Scientist: The target is a DUF3253 domain-containing protein from a Planctomycetota bacterium, possibly just one domain of it: MEHESASNNDIRDEIFRLLMGMKPGESICPSDVARGFGSKWRQLMTHVREVVTDMARDGAIEVTLRGELIDVEEVDLESIRGPLRIRLAQKPSDSH

The starting nanobody, numbered sequentially along its chain, is: EVQLVESGGGLVQAGGSLRLSCVASGIDLSTEIMAWYRQPPGNERDWVATIYREPSGYADSVKGRFTVSRDNAKNTLYLQMNSLEPEDTATYYCWDNYNQIWGQGTLVTVSS

Folding the sequences together gives this model.
């Protein structure tokens, strides 16, 4: 399929396809998602990060940097330098 | 307390079908990331399938043969297994990803 623009739903579906195709707890990077749409994938990276942010806000996925959980309500993913990882969300442990 | 109880395992001939059930209590399955794993005799647990709301995913070895689904009214997760092979012989476990809780398992034996 030739890819020139992808909808938010197309990107969300690709994120789930990648993550659901591996066991829970395994991760991907945002570029893995973009590459699913063809050789011009770099043009999609901002759009991919926007969809990732929305999905993390909804509690479907988590974003990490060097193993540390990123709070997408406080940090803009576009401002982060370094290897972001995406995984299916886990319920945070309660502190008791 | 979250509890998961699997059922539906048994002995089936190769080529046959079987549907496993996992009844959940203490959680609402409709909003959870749920998975099936299996542990073949003498081996590690292997991931089989995951479901989250609408999307689902499968290990390569079961794609096209197994279908994960749920019935929200019964708070029950299902695994429909078709075209069973002897290599599918295992104890099958239901898994709640958020709470990281396993069920007790249900044994499936596929005879050649």

Colleague: All the structures and binding effects we discuss are computed predictions, and none is a laboratory measurement.

Scientist: What does Y52N, in the binder's CDR2, do?

Colleague: It ranks lower than the starting design. The mutation trades a large aromatic ring for a short polar amide. Neither version can be placed reliably on the target, so no contact explains the drop. Tyr52 stays.

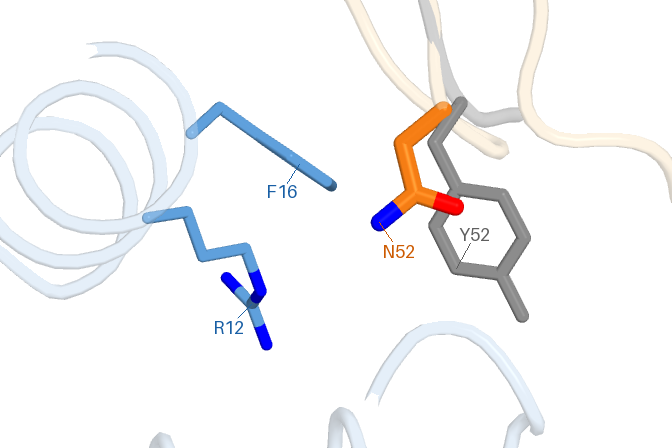
Y52N near the target's Arg12 and Phe16, with the old binder laid onto the new pose, the old side chain gray, the new one orange and target residues blue. Dashes in these pictures mark polar contacts in a single prediction; the text follows the consensus of the predictions, so the two can differ.

Scientist: And T50F, also in CDR2?

Colleague: It ranks about level with the start. This design does settle into a credible pose, with the new ring against the target's Phe16 and Met20, both helix residues. Those are natural partners for a hydrophobic side chain, but the contact brings no clear gain, so Thr50 is kept.

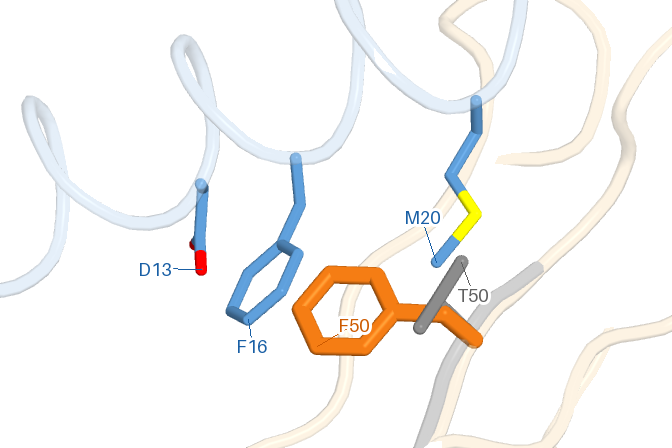
T50F with the target's Asp13, Phe16 and Met20, the old binder laid onto the new pose.

Scientist: What about Y98R in CDR3?

Colleague: The score is essentially unchanged. A flexible, positively charged side chain replaces the ring, but the binder's placement is uncertain with either, so I can't assign partners to them. We keep the starting sequence.

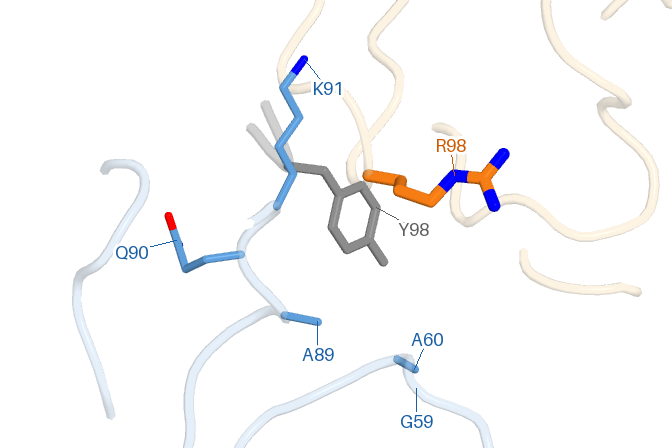
Y98R with the target's Gly59, Ala60, Ala89, Gln90 and Lys91.

Scientist: How does I33D in CDR1 fare?

Colleague: That design is inferior by the score, and the mutation is dropped. It puts a negative charge where there was a branched hydrocarbon. Perhaps the position needs to be nonpolar, though there is no dependable pose before or after to check that against.

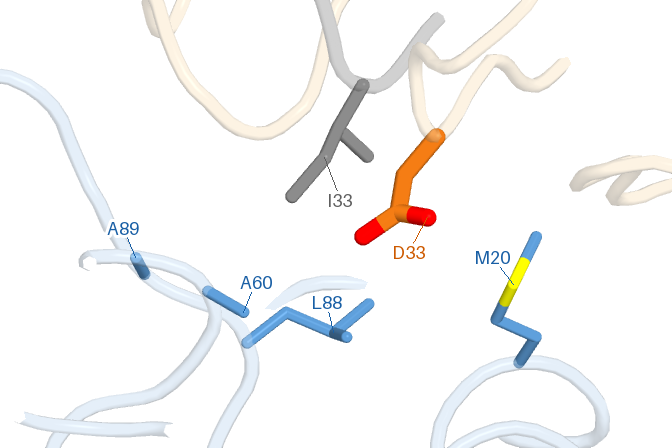
I33D with the target's Met20, Ala60, Leu88 and Ala89.

Scientist: What happens with N97D in CDR3?

Colleague: It is predicted to bind more tightly and becomes the best design so far. The complex now has a well-defined arrangement, with the binder's Asp97 resting against Pro24 in a target loop. Aspartate is nearly the same shape as asparagine, which points to its charge or hydrogen-bonding pattern as the cause. Touching a proline doesn't explain that preference, though.

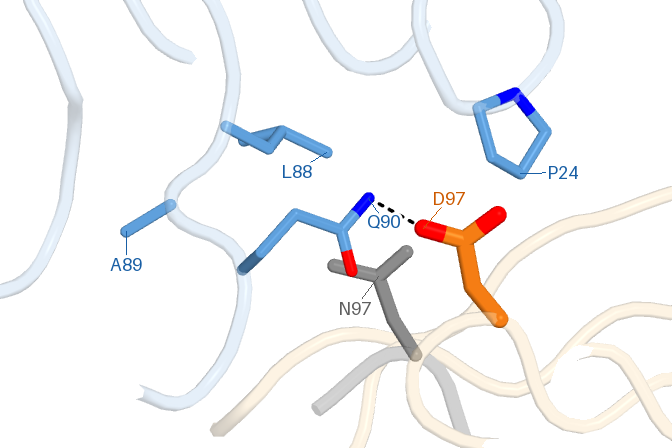
N97D with the target's Pro24, Leu88, Ala89 and Gln90.

Scientist: With Asp97 in place, what does A35S in CDR1 do?

Colleague: It ranks lower than the best design so far. The binder's Ala35 just grazes the target's Pro24, and serine does the same. The contacts don't distinguish them, but a hydroxyl may be poorly satisfied beside a nonpolar proline ring.

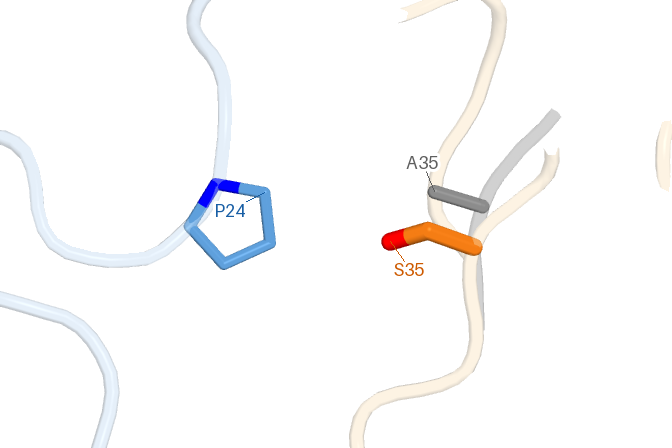
A35S beside the target's Pro24.

Scientist: And A35E at the same position?

Colleague: The predicted binding is far weaker. Where alanine lightly touched the target's Pro24, glutamate leaves the whole binder without a reliable placement. Taking this together with serine, I infer that the spot dislikes polarity, and tolerates added length and charge even less. Ala35 stays.

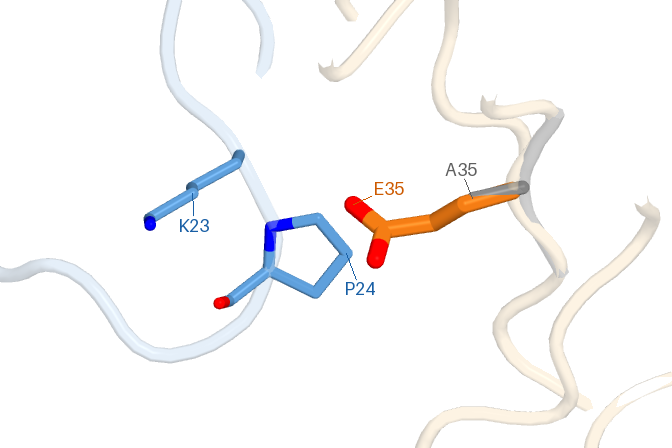
A35E with the target's Lys23 and Pro24, the variant laid onto the earlier design's pose.

Scientist: What comes of P55H in CDR2?

Colleague: It is superior by the score, so the best design so far now carries P55H/N97D. Proline and histidine both lie against the target's Phe16 and Met20. A flat aromatic ring may fit that hydrophobic pair better, or removing proline may let the binder's loop relax. With the partners unchanged, I can't choose between those explanations.

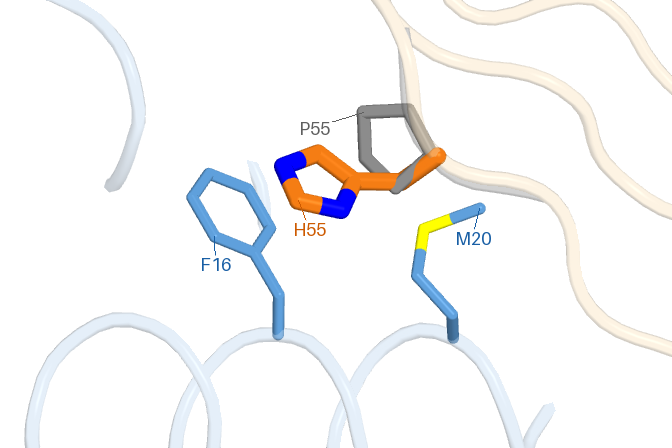
P55H with the target's Phe16 and Met20.

Scientist: What about G57S, a little further along CDR2?

Colleague: That design ranks far lower. The binder's Gly57 only skims the target's Met20, yet with serine there the pose becomes uncertain. Glycine takes up minimal room and allows backbone angles that other residues resist, and either property could matter here. We keep it.

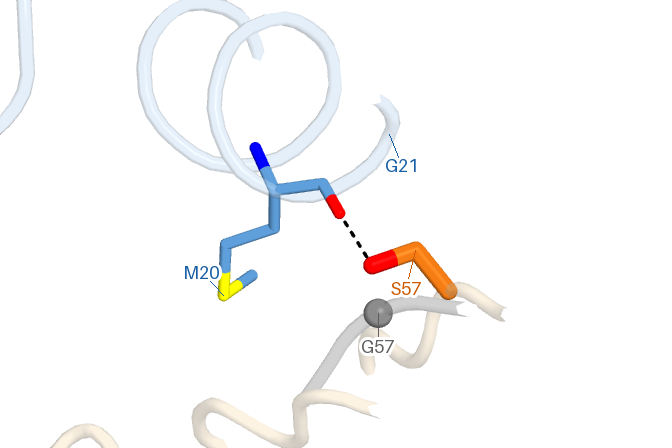
G57S with the target's Met20 and Gly21.

Scientist: How does I33V in CDR1 compare?

Colleague: Predicted binding is about the same. Valine sits against the target's Pro24 and the strand residue Leu88, just as isoleucine does, and the binder's Ala35 makes firmer contact with Pro24. Given the earlier aspartate result, nonpolar character seems to matter more here than one extra carbon. With no clear gain, Ile33 remains.

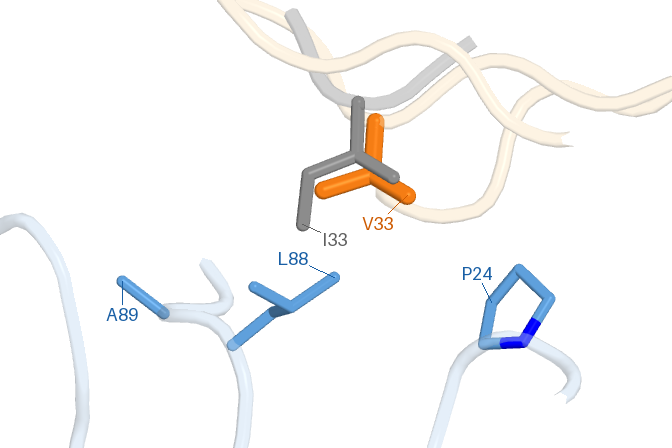
I33V with the target's Pro24, Leu88 and Ala89.

Scientist: And S56P in CDR2?

Colleague: It makes no real difference to the ranking. Both serine and proline merely brush the target's Met20. The loop apparently accepts a more rigid residue here and doesn't depend on the hydroxyl. The mutation isn't carried forward.

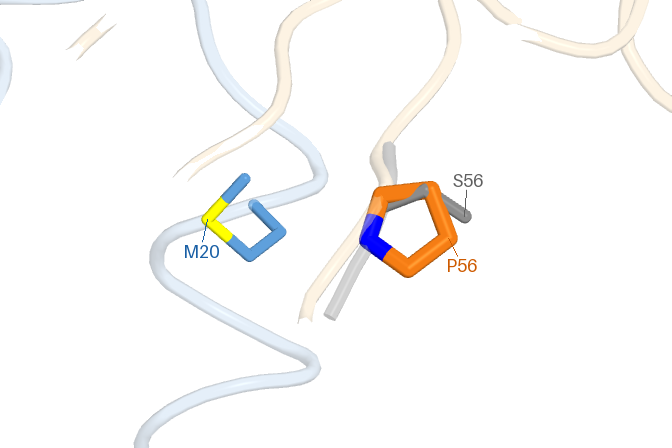
S56P beside the target's Met20.

Scientist: What does T50S do in that loop?

Colleague: The two designs are about equal by the score. The binder's Thr50 presses against the target's Met20, whereas serine, a methyl group smaller, makes only glancing contact with Met20, Met22 and Pro24. Meanwhile the binder's Ala35 settles against Pro24, which might compensate. Phenylalanine was also neutral in the starting design, so this position seems tolerant of size. Thr50 stays.

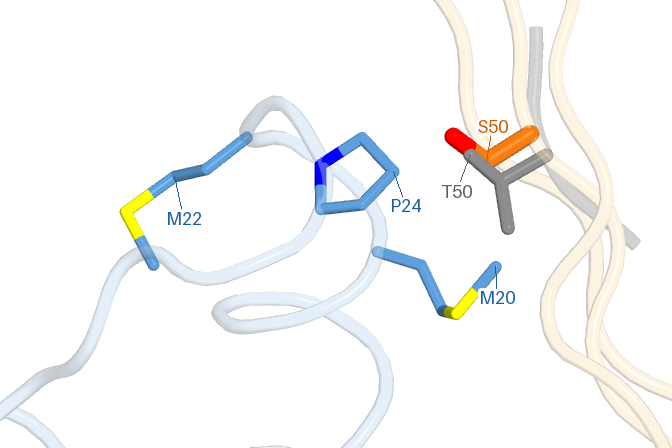
T50S with the target's Met20, Met22 and Pro24.

Scientist: What about R53I, also in CDR2?

Colleague: It is predicted to bind more weakly. The binder's Arg53 hydrogen-bonds to the backbone of the target's Asp58 and leans on Ala60, while isoleucine finds no lasting partner. The binder's Tyr52 also loses its hydrogen bond to the Ala60 backbone. A long side chain with hydrogen-bond donors seems better suited to this stretch than a short, branched hydrocarbon, so we keep arginine.

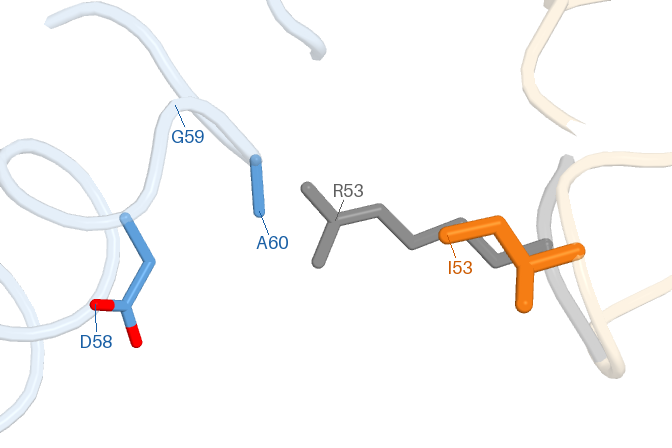
R53I with the target's Asp58, Gly59 and Ala60.

Scientist: How does Y52E turn out next door?

Colleague: It is far inferior by the score. The binder's Tyr52 nestles among the target's Phe16, Met20, Ala60 and Leu88, and hydrogen-bonds to the backbone of Gly59 and Ala60. Glutamate retains only the Met20 contact, and the binder's Arg53 loses its contact with Ala60. A new contact between the binder's Tyr98 and the target's Pro92 doesn't make up for this. A charged group is probably a poor occupant for such a hydrophobic site.

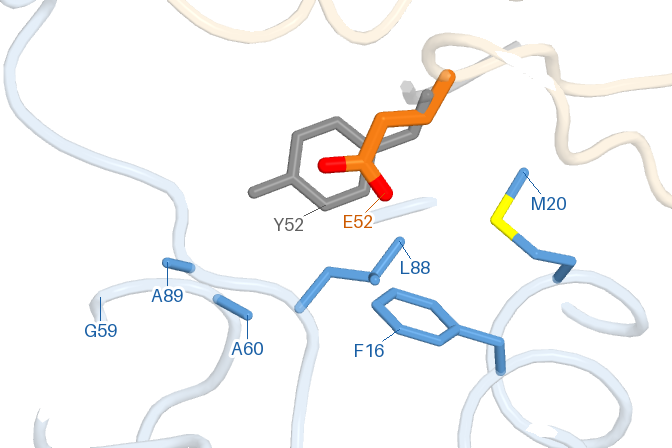
Y52E with the target's Phe16, Met20, Gly59, Ala60, Leu88 and Ala89.

Scientist: And Y52G, which removes the side chain altogether?

Colleague: This one also ranks far lower, and no trustworthy pose remains. Glycine adds no charge, so unwanted charge can't be the whole story at this position. Asparagine, glutamate and glycine all lack tyrosine's combination of a broad ring and a hydroxyl at its tip, which I take to be what the site rewards. Tyr52 is retained.

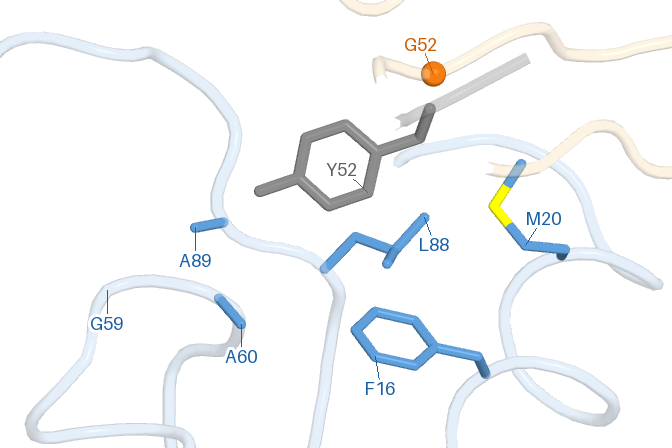
Y52G with the target's Phe16, Met20, Gly59, Ala60, Leu88 and Ala89.

Scientist: What happens with S56G in CDR2?

Colleague: The ranking hardly moves. Glycine, like serine, is at the very edge of contact with the target's Met20. Elsewhere, the binder's Ala35 rests on the target's Pro24, its Arg53 hydrogen-bonds to the target's Gly59 backbone, and its Asp97 hydrogen-bonds to the target's Gln90. Added contacts evidently don't guarantee tighter predicted binding. We stay with Ser56.

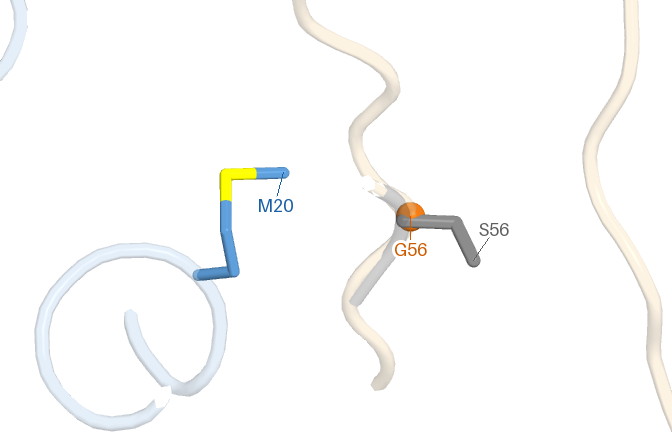
S56G beside the target's Met20.

Scientist: What does D97I do in CDR3?

Colleague: It is predicted to bind much more weakly. Isoleucine still touches the target's Pro24, but the surroundings change. The binder's Ile33 loses Pro24, and its Tyr52 loses both the target's Leu88 and the hydrogen bond to the Ala60 backbone. The binder's framework residue Trp47 gains Pro24, and its Tyr98 gains the target's Ala89, without rescuing the design. The branched, nonpolar side chain seems to disturb how the binder seats, so Asp97 stays.

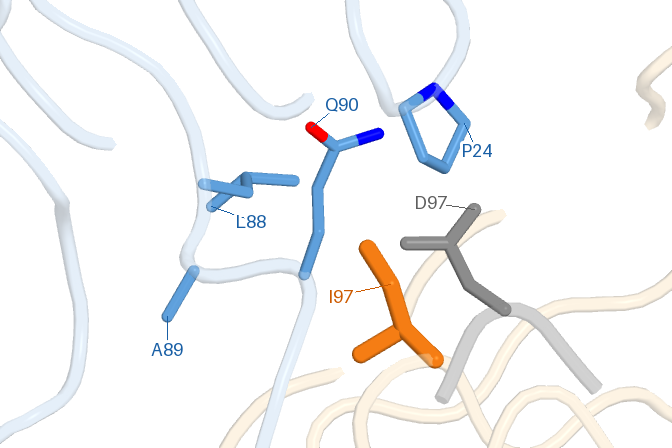
D97I with the target's Pro24, Leu88, Ala89 and Gln90.

Scientist: How about Y98N, the neighboring CDR3 position?

Colleague: It ranks higher, making P55H/N97D/Y98N the best design so far. Tyrosine lay against the target's Lys91. Asparagine instead sits against Gln90 and hydrogen-bonds to the backbone of Ala89 and Gln90. A short amide suits an exposed loop backbone, perhaps in a way the longer arginine did not in the starting design.

The binder's Ala35, Arg53 and Asp97 also gain the same contacts they gained with S56G. Since those brought no clear benefit there, asparagine's own hydrogen bonds are the likelier explanation.

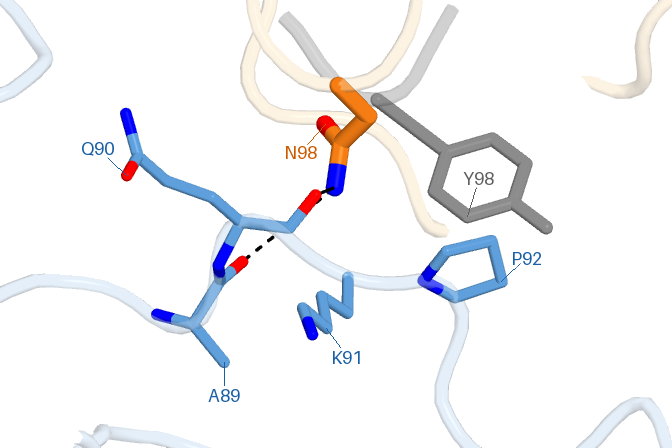
Y98N with the target's Ala89, Gln90, Lys91 and Pro92.

Scientist: And D97I again, now with Asn98 beside it?

Colleague: It is again far inferior by the score. Isoleucine keeps the contact with the target's Pro24 but can't reproduce aspartate's hydrogen bond to Gln90, and the binder shifts. Its Trp47 comes against Pro24 while its Ile33 and Ala35 lose that contact, and its Tyr52 no longer bonds to the target's Gly59 backbone. In both backgrounds, aspartate seems to help hold the wider interface in register, so it is kept.

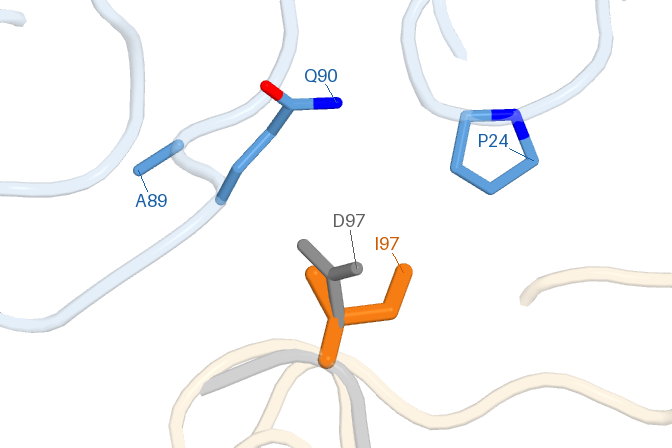
D97I with the target's Pro24, Ala89 and Gln90, the old binder laid onto the new pose.

Scientist: Which design is best overall?

Colleague: The one with P55H/N97D/Y98N. It ranks far higher than the start and has a confidently predicted interface. Its sequence is: EVQLVESGGGLVQAGGSLRLSCVASGIDLSTEIMAWYRQPPGNERDWVATIYREHSGYADSVKGRFTVSRDNAKNTLYLQMNSLEPEDTATYYCWDDNNQIWGQGTLVTVSS

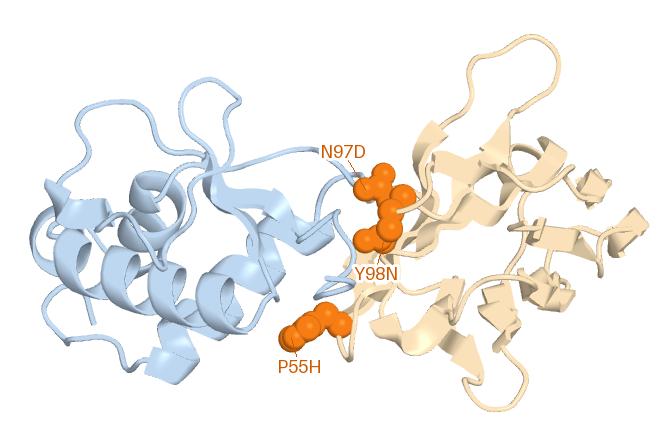
The whole final complex, with the target pale blue, the binder pale orange and the side chains that differ from the start as orange spheres.

Scientist: So what does this target want from a binder?

Colleague: The predictions favor nonpolar or aromatic side chains on its hydrophobic surface, with hydrogen-bonding groups along the neighboring loops. The binder's Tyr52 does both jobs, covering the target's Phe16, Met20, Ala60 and Leu88 while bonding to the Gly59 and Ala60 backbone. The binder's His55 adds a ring against the target's Phe16 and Met20, and its Arg53 supplies a long donor that reaches the target's Gly59 backbone.

Around the target's Pro24, the favored binder residues are a branched hydrophobe at 33, either isoleucine or valine, and a small alanine at 35. The binder's Trp47 lies along the target's Gly21, Met22 and Lys23, though no mutation tests it. CDR3 does best with short polar residues: aspartate at 97 to bond with the target's Gln90, and asparagine at 98 for the backbone of the target's Ala89 and Gln90.

Binder positions 50 and 56 tolerate the substitutions tried. The predictions argue against losing the ring at 52, adding a side chain at 57, putting a negative charge at 33 or a polar group at 35, and replacing Arg53 or Asp97 with a branched hydrophobe.